Sequence changes in a nanobody against a Cupin_2 domain-containing protein from Hyphomicrobiales

Target sequence: MPQFGRDDPSYDIADLRDYDLPPEAPALAQGLFRFNGINLRHCVIENGATDWLRHVDSDALFQVLDGELLVDLRLPDDAGIRNIVVKAGQVISIHAGVEHRTYSHGRAVLLVMDALAA

Starting nanobody (both chains numbered sequentially): QVQLQESGGGLVQAGGSLRLSCAASGNIDSDYLMGWYRQAPGKEREFVAGILDNIEAWADSVKGRFTISRDNAKNTVYLQMNSLKPEDTAVYYCAAIDVLPYEAYWGQGTQVTVSS

A model of the two together, with the target as the first chain:
């Protein structure tokens, strides 16, 4: 079993090159570590889409590290679906309660930050 | 080790509702996806809905009809199924999935049958 400094109380480290998420897991299931009440997650999307997601009590921040992320937002009051393109070097904040689905026509590498559940 | 016990399946008419429960033995923290998969005869198991910490997820086919929730005090997740359709007929499996390292725990399944 690999260790990421879990036996050393001074720091936590994760190697983003070691991403290996099995097909049964949702794209946002891989946690890295927690920082000041924030979950930090790593996600790679390759030629596909996530299921629909909703962050219940917190905003979610998506930082695109590599590639291009496409985001579908379901707007409140049945105002339809908005399609947004987020490129490497950009960040999108999706507000609490907003239903969203992310996808890529190639490969997108993300860091995702959200608050811990109440 | 995590063990999962499903309940709440049964026979219901189309348009009806059912509530599935999954009680977990052991300590479930926010790093596990707790959720539901289903398998109809002759088909592959498919994701239905899940909850990971502050995130709710659902398959497009159940959007607006199924709701997932969790009671951490009871180590239990619930799937509220409304507006049921015959195509929802399947064995429903509760799952707890840790992805670092990968470990998946499955319940024994509960049958849901929706008649027309």

All structures and all shifts in binding described here came from computation, and none was checked by experiment.

Step 1. Y102F, in CDR3, was predicted to leave binding about the same. The tyrosine had rested against P22 in a target loop, and phenylalanine kept that contact while also reaching the target's E24. The hydroxyl therefore seemed to contribute little. The starting sequence remained the working design.

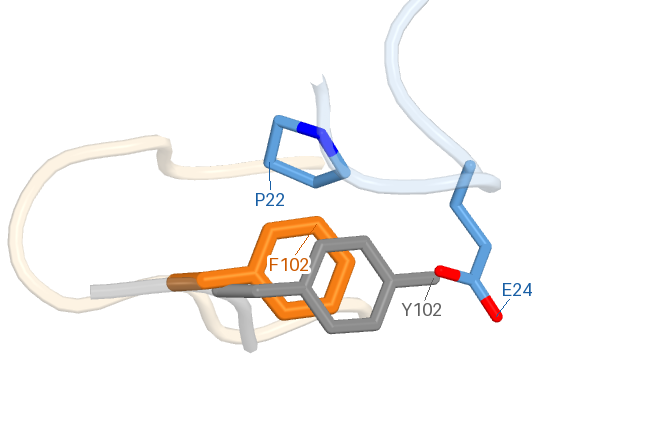
Y102F beside target residues P22 and E24, with the old side chain in gray, the new one in orange and the target's residues in blue. In every panel, a dashed line is a polar contact in that particular model; only those that persist from model to model count as bonds in the text.

Step 2. Y102H also made no clear difference to predicted binding. The smaller, more polar ring lay against the target's P22 just as tyrosine had. Elsewhere, the binder's D60 gained a salt bridge with target R74 and its I97 touched target E24, without any net benefit. The change was not kept.

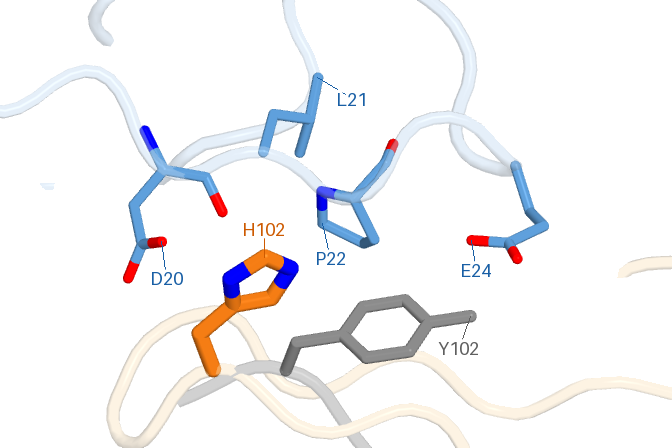
Y102H with target residues D20, L21, P22 and E24.

Step 3. W58F, in CDR2, was predicted to weaken binding. The tryptophan had made backbone hydrogen bonds with the target's strand at W52 and packed against target W52, L53, R54 and E99. With phenylalanine, the binder could not be placed reliably on the target. The broad indole probably supplied packing that a single ring could not, so W58 stayed.

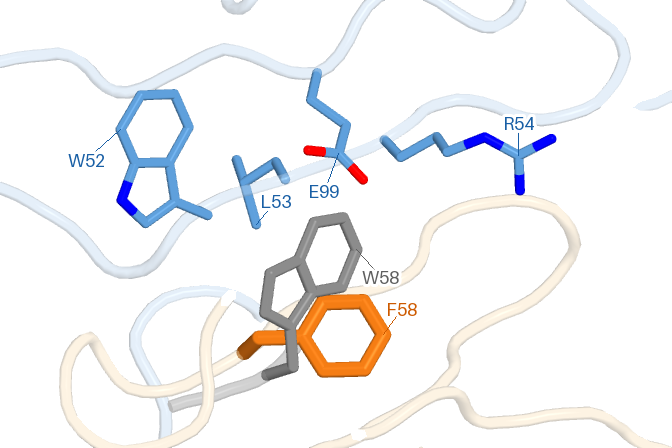
W58F with target residues W52, L53, R54 and E99.

Step 4. With L33F in CDR1 and I55V in CDR2, the nanobody was predicted to bind about as well as before. Its new phenylalanine kept the leucine's contact with target P26 and added L28. The valine touched target L28 and L53 as well as H55, the isoleucine's partner. These extra hydrophobic contacts brought no evident gain, and neither change was adopted.

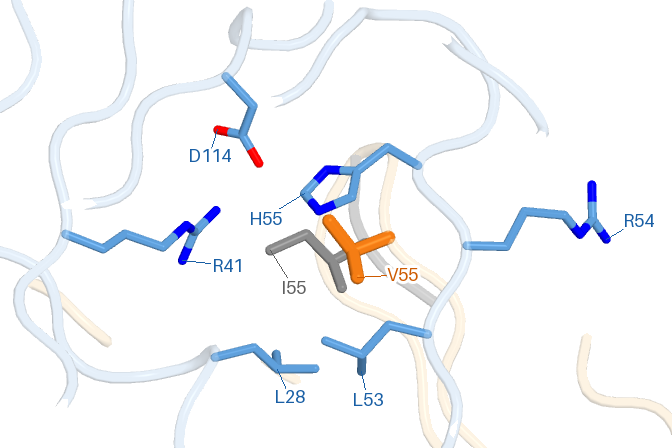
I55V with target residues L28, L53 and H55 among those nearby.

Step 5. Y102K left predicted binding essentially unchanged. Lysine retained the contact with target P22, added L21 and formed a salt bridge with the target's D20. An exposed ion pair often gains little over the same charges in water, which may explain why this one did not help. The working design kept its tyrosine.

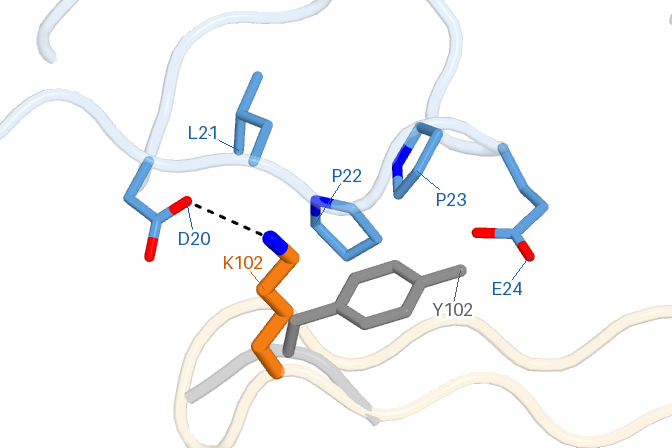
Y102K with target residues D20 through E24.

Step 6. S30G in CDR1, together with D53E in CDR2, had no appreciable effect on predicted binding. Glycine gave up the serine's hydrogen bond to target R34. The longer glutamate formed a salt bridge with that arginine and kept the aspartate's contacts with target N39 and L116, but lost those with A117. Gains and losses may have cancelled, and the pair was set aside.

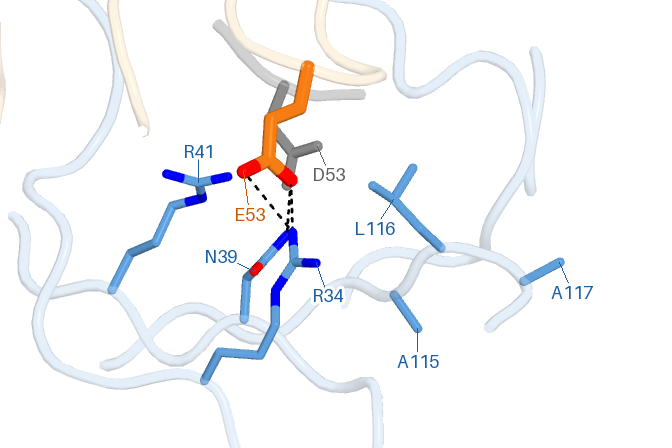
D53E with target residues including R34, N39, L116 and A117.

Step 7. I97M, in CDR3, was predicted neither to strengthen nor to weaken binding. Isoleucine had only grazed the target's E24, whereas the more flexible methionine settled against A25 and P26 in the same loop. The binder's V99 also picked up target L32. The contacts did not explain why this added packing made no difference, and I97 was retained.

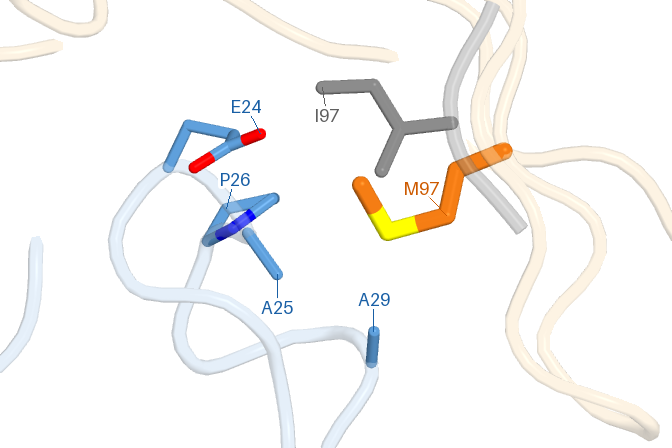
I97M with target residues E24, A25, P26 and A29.

Step 8. For I55L, predicted binding again stayed level. Leucine touched the target's L28, L53 and H55, the same residues valine had reached in step 4, where isoleucine had touched only H55. The site appeared to accept a differently branched aliphatic side chain without preferring it. The working design was still the starting sequence.

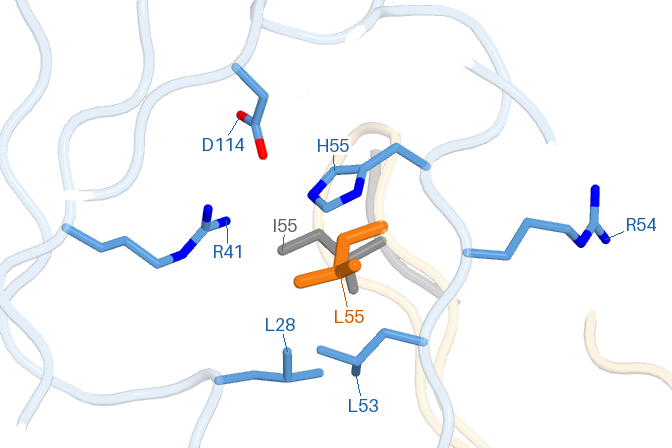
I55L with target residues including L28, L53 and H55.

Step 9. The combination of S30I in CDR1 and L100F in CDR3 was predicted to bind better. Isoleucine replaced the serine's hydrogen bond to target R34 with packing against that residue. Phenylalanine lay against the target's Q30 and G31, which leucine had hardly reached; glycine leaves the backbone exposed, and a flat ring can cover it well. The binder's N54 also gained a hydrogen bond to the backbone of target A115, though that bond had appeared in steps 1, 4 and 6 without benefit. Better nonpolar packing was a plausible cause, but neither change was tried alone. Both entered the working design.

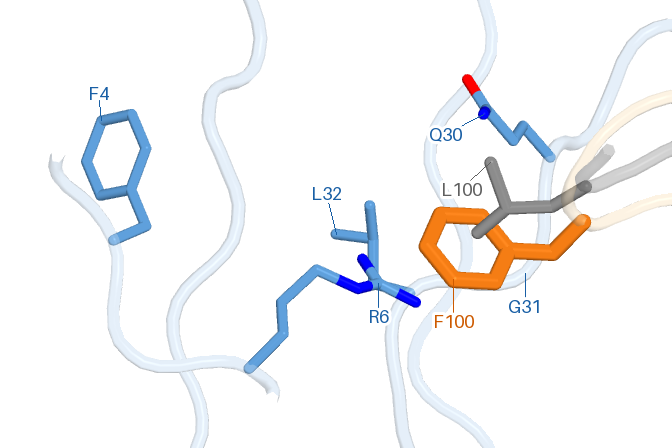
L100F with target residues including Q30, G31 and L32.

Step 10. Y102K, now made on the new working design, was predicted to bind much as that design did. This time lysine traded the tyrosine's contact with target P22 for packing against D20, with no salt bridge, while the binder's I97 came to touch target P22 and A25. Position 102 again looked permissive, and the change was dropped.

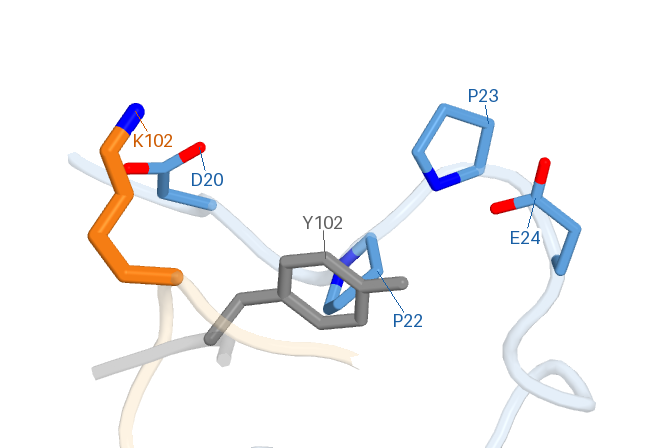
Y102K with target residues D20, P22, P23 and E24.

Step 11. Making I55V and Y102Q together was predicted to weaken binding. In the working design, isoleucine touched the target's L53 and H55, and valine held on to H55 alone. Glutamine merely brushed target P22 and L28, where tyrosine had packed against P22. Thinner packing at both sites could account for the loss, although valine had been tolerated alongside L33F in step 4 and glutamine was never tried alone. Neither was kept.

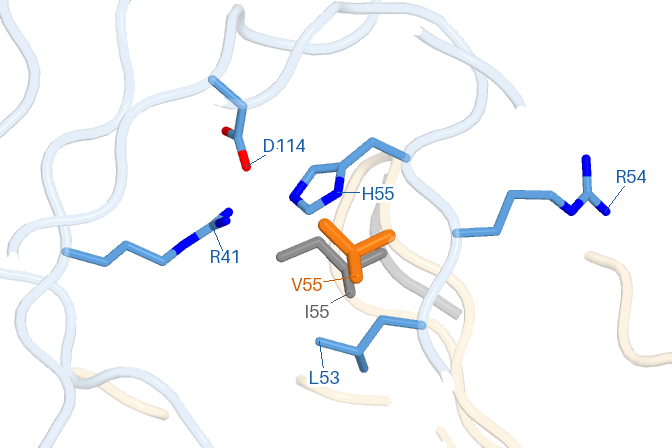
I55V with target residues including L53, R54 and H55.

Step 12. The double change D53L and E56L, both in CDR2, was predicted to bind far more weakly. The aspartate had hydrogen-bonded to target N39 and the backbone of A117, and its leucine replacement made only glancing contacts with target R34, N39 and R41. Leucine at binder position 56 kept the backbone pairing with target R54 and the packing on V56, but lost the glutamate's salt bridge to R54. Putting nonpolar side chains beside these polar groups probably cost a good deal, though the share of each change was unknown. Both were discarded.

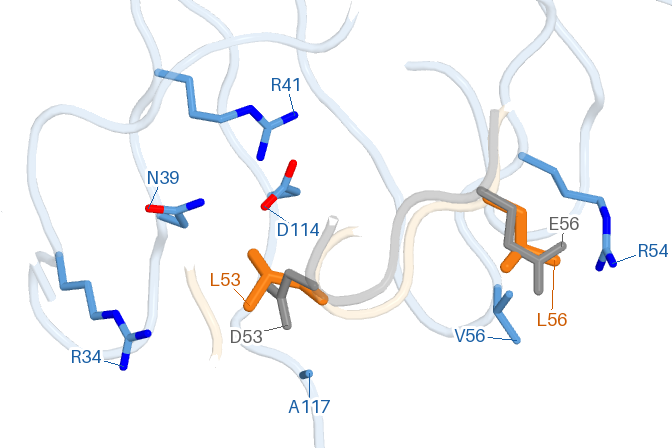
D53L and E56L with target residues including N39, R54, V56 and A117.

Step 13. With L52F in CDR2, the design was predicted to bind worse. Leucine had packed against the target's R41, and phenylalanine contacted its L28 instead. The binder's I30 also lost its packing on target R34, and its N54 lost the hydrogen bond to the backbone of target A115. The bulkier ring may have fitted poorly and shifted the neighbouring loops, so L52 stayed.

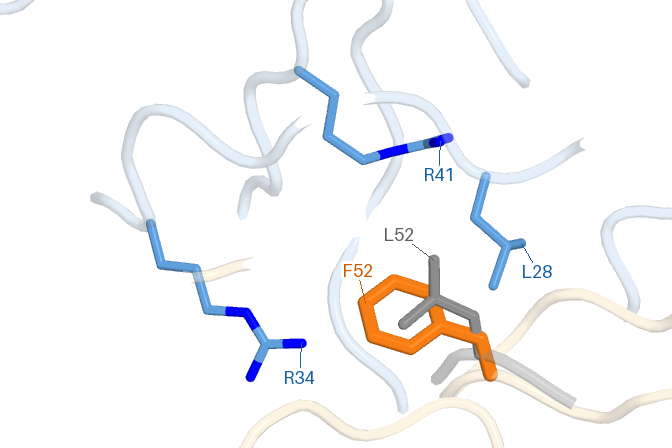
L52F with target residues L28, R34 and R41.

Step 14. L52A combined with I55K was predicted to weaken binding greatly. The original side chains had packed against target R41 and against target L53 and H55, respectively, and the variant yielded no trustworthy bound arrangement. Alanine probably left a gap, while lysine brought a positive charge into a site with nonpolar surface and nearby arginines. Either or both could have been responsible, and the working design was left as it was.

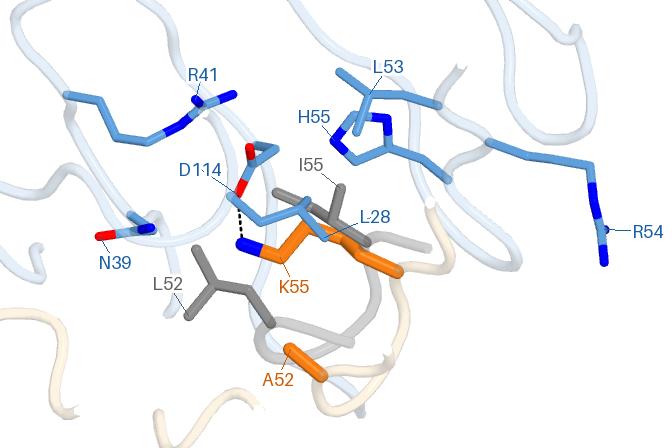
L52A and I55K with target residues including L28, R41, L53 and H55.

Step 15. D53S was predicted to make the nanobody bind more tightly. The aspartate had hydrogen-bonded to target N39 and the backbone of A117, but it also sat near the target's negatively charged D114. Serine gave up N39, kept the backbone bond and packed against target L116. Nearby, the binder's L52 reached target L116 and its I55 reached D114. A small, neutral, polar residue probably relieved repulsion while preserving a hydrogen bond. That reading fitted the earlier variants, since glutamate kept the charge and leucine could not form the bond, though both had come with a second change. S53 joined the working design.

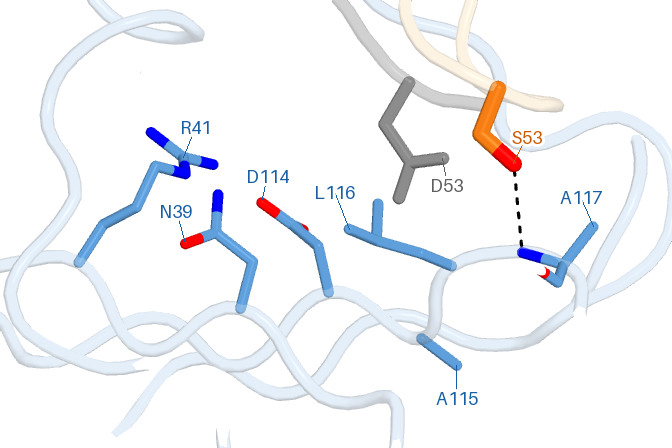
D53S with target residues including N39, D114, L116 and A117.

Step 16. D31W, in CDR1, was predicted to strengthen binding. The aspartate had formed a salt bridge and a backbone hydrogen bond with target R34. Tryptophan gave those up and spread across the target's R34, G37, I38, N39 and L116. Covering this patch with a large ring apparently outweighed the lost polar contacts. A new salt bridge from the binder's framework R45 to target E24 may also have helped. The change was kept.

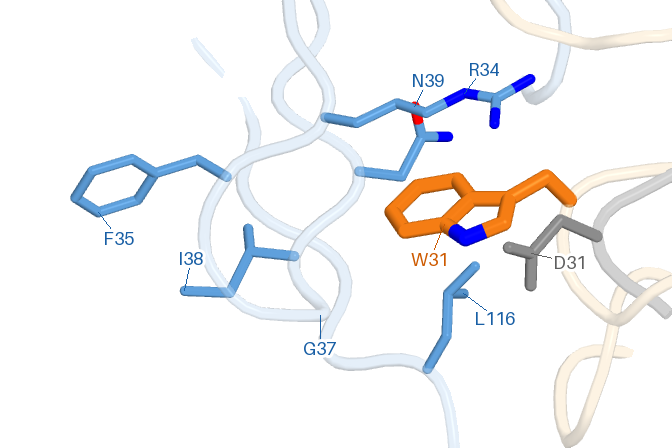
D31W with target residues R34, F35, G37, I38, N39 and L116.

The best design overall carried S30I, D31W, D53S and L100F. It was predicted to bind far better than the starting nanobody, with moderate confidence in its modelled interface.

Final sequence: QVQLQESGGGLVQAGGSLRLSCAASGNIDIWYLMGWYRQAPGKEREFVAGILSNIEAWADSVKGRFTISRDNAKNTVYLQMNSLKPEDTAVYYCAAIDVFPYEAYWGQGTQVTVSS

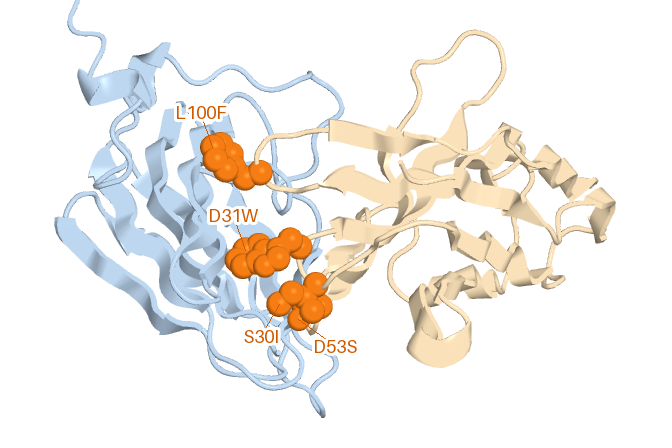
The whole final complex, with the target in pale blue, the binder in pale orange and the side chains that differ from the start as orange spheres.

Taken together, the predictions favored a CDR2 that paired with the target's backbone from W52 to V56, through binder residues N54, E56 and W58. They favored tryptophan at binder position 58, medium-sized aliphatic side chains at 52 and 55, and a small, neutral hydrogen-bonding residue at 53, near the target's D114. The salt bridge from E56 to target R54 looked worth preserving, although it was never removed on its own.

Beyond CDR2, the predictions favored large aromatics on the binder: W31 over the patch around target R34, and F100 along target G31 to F33. F100 was only ever introduced with I30, which had no steady contact in the final model. Binder positions 97 and 102 offered no predicted gain from the residues tried. The changes to avoid, by these predictions, were phenylalanine at 52 or 58, valine at 55 with glutamine at 102, and especially leucines at both 53 and 56 or alanine at 52 with lysine at 55.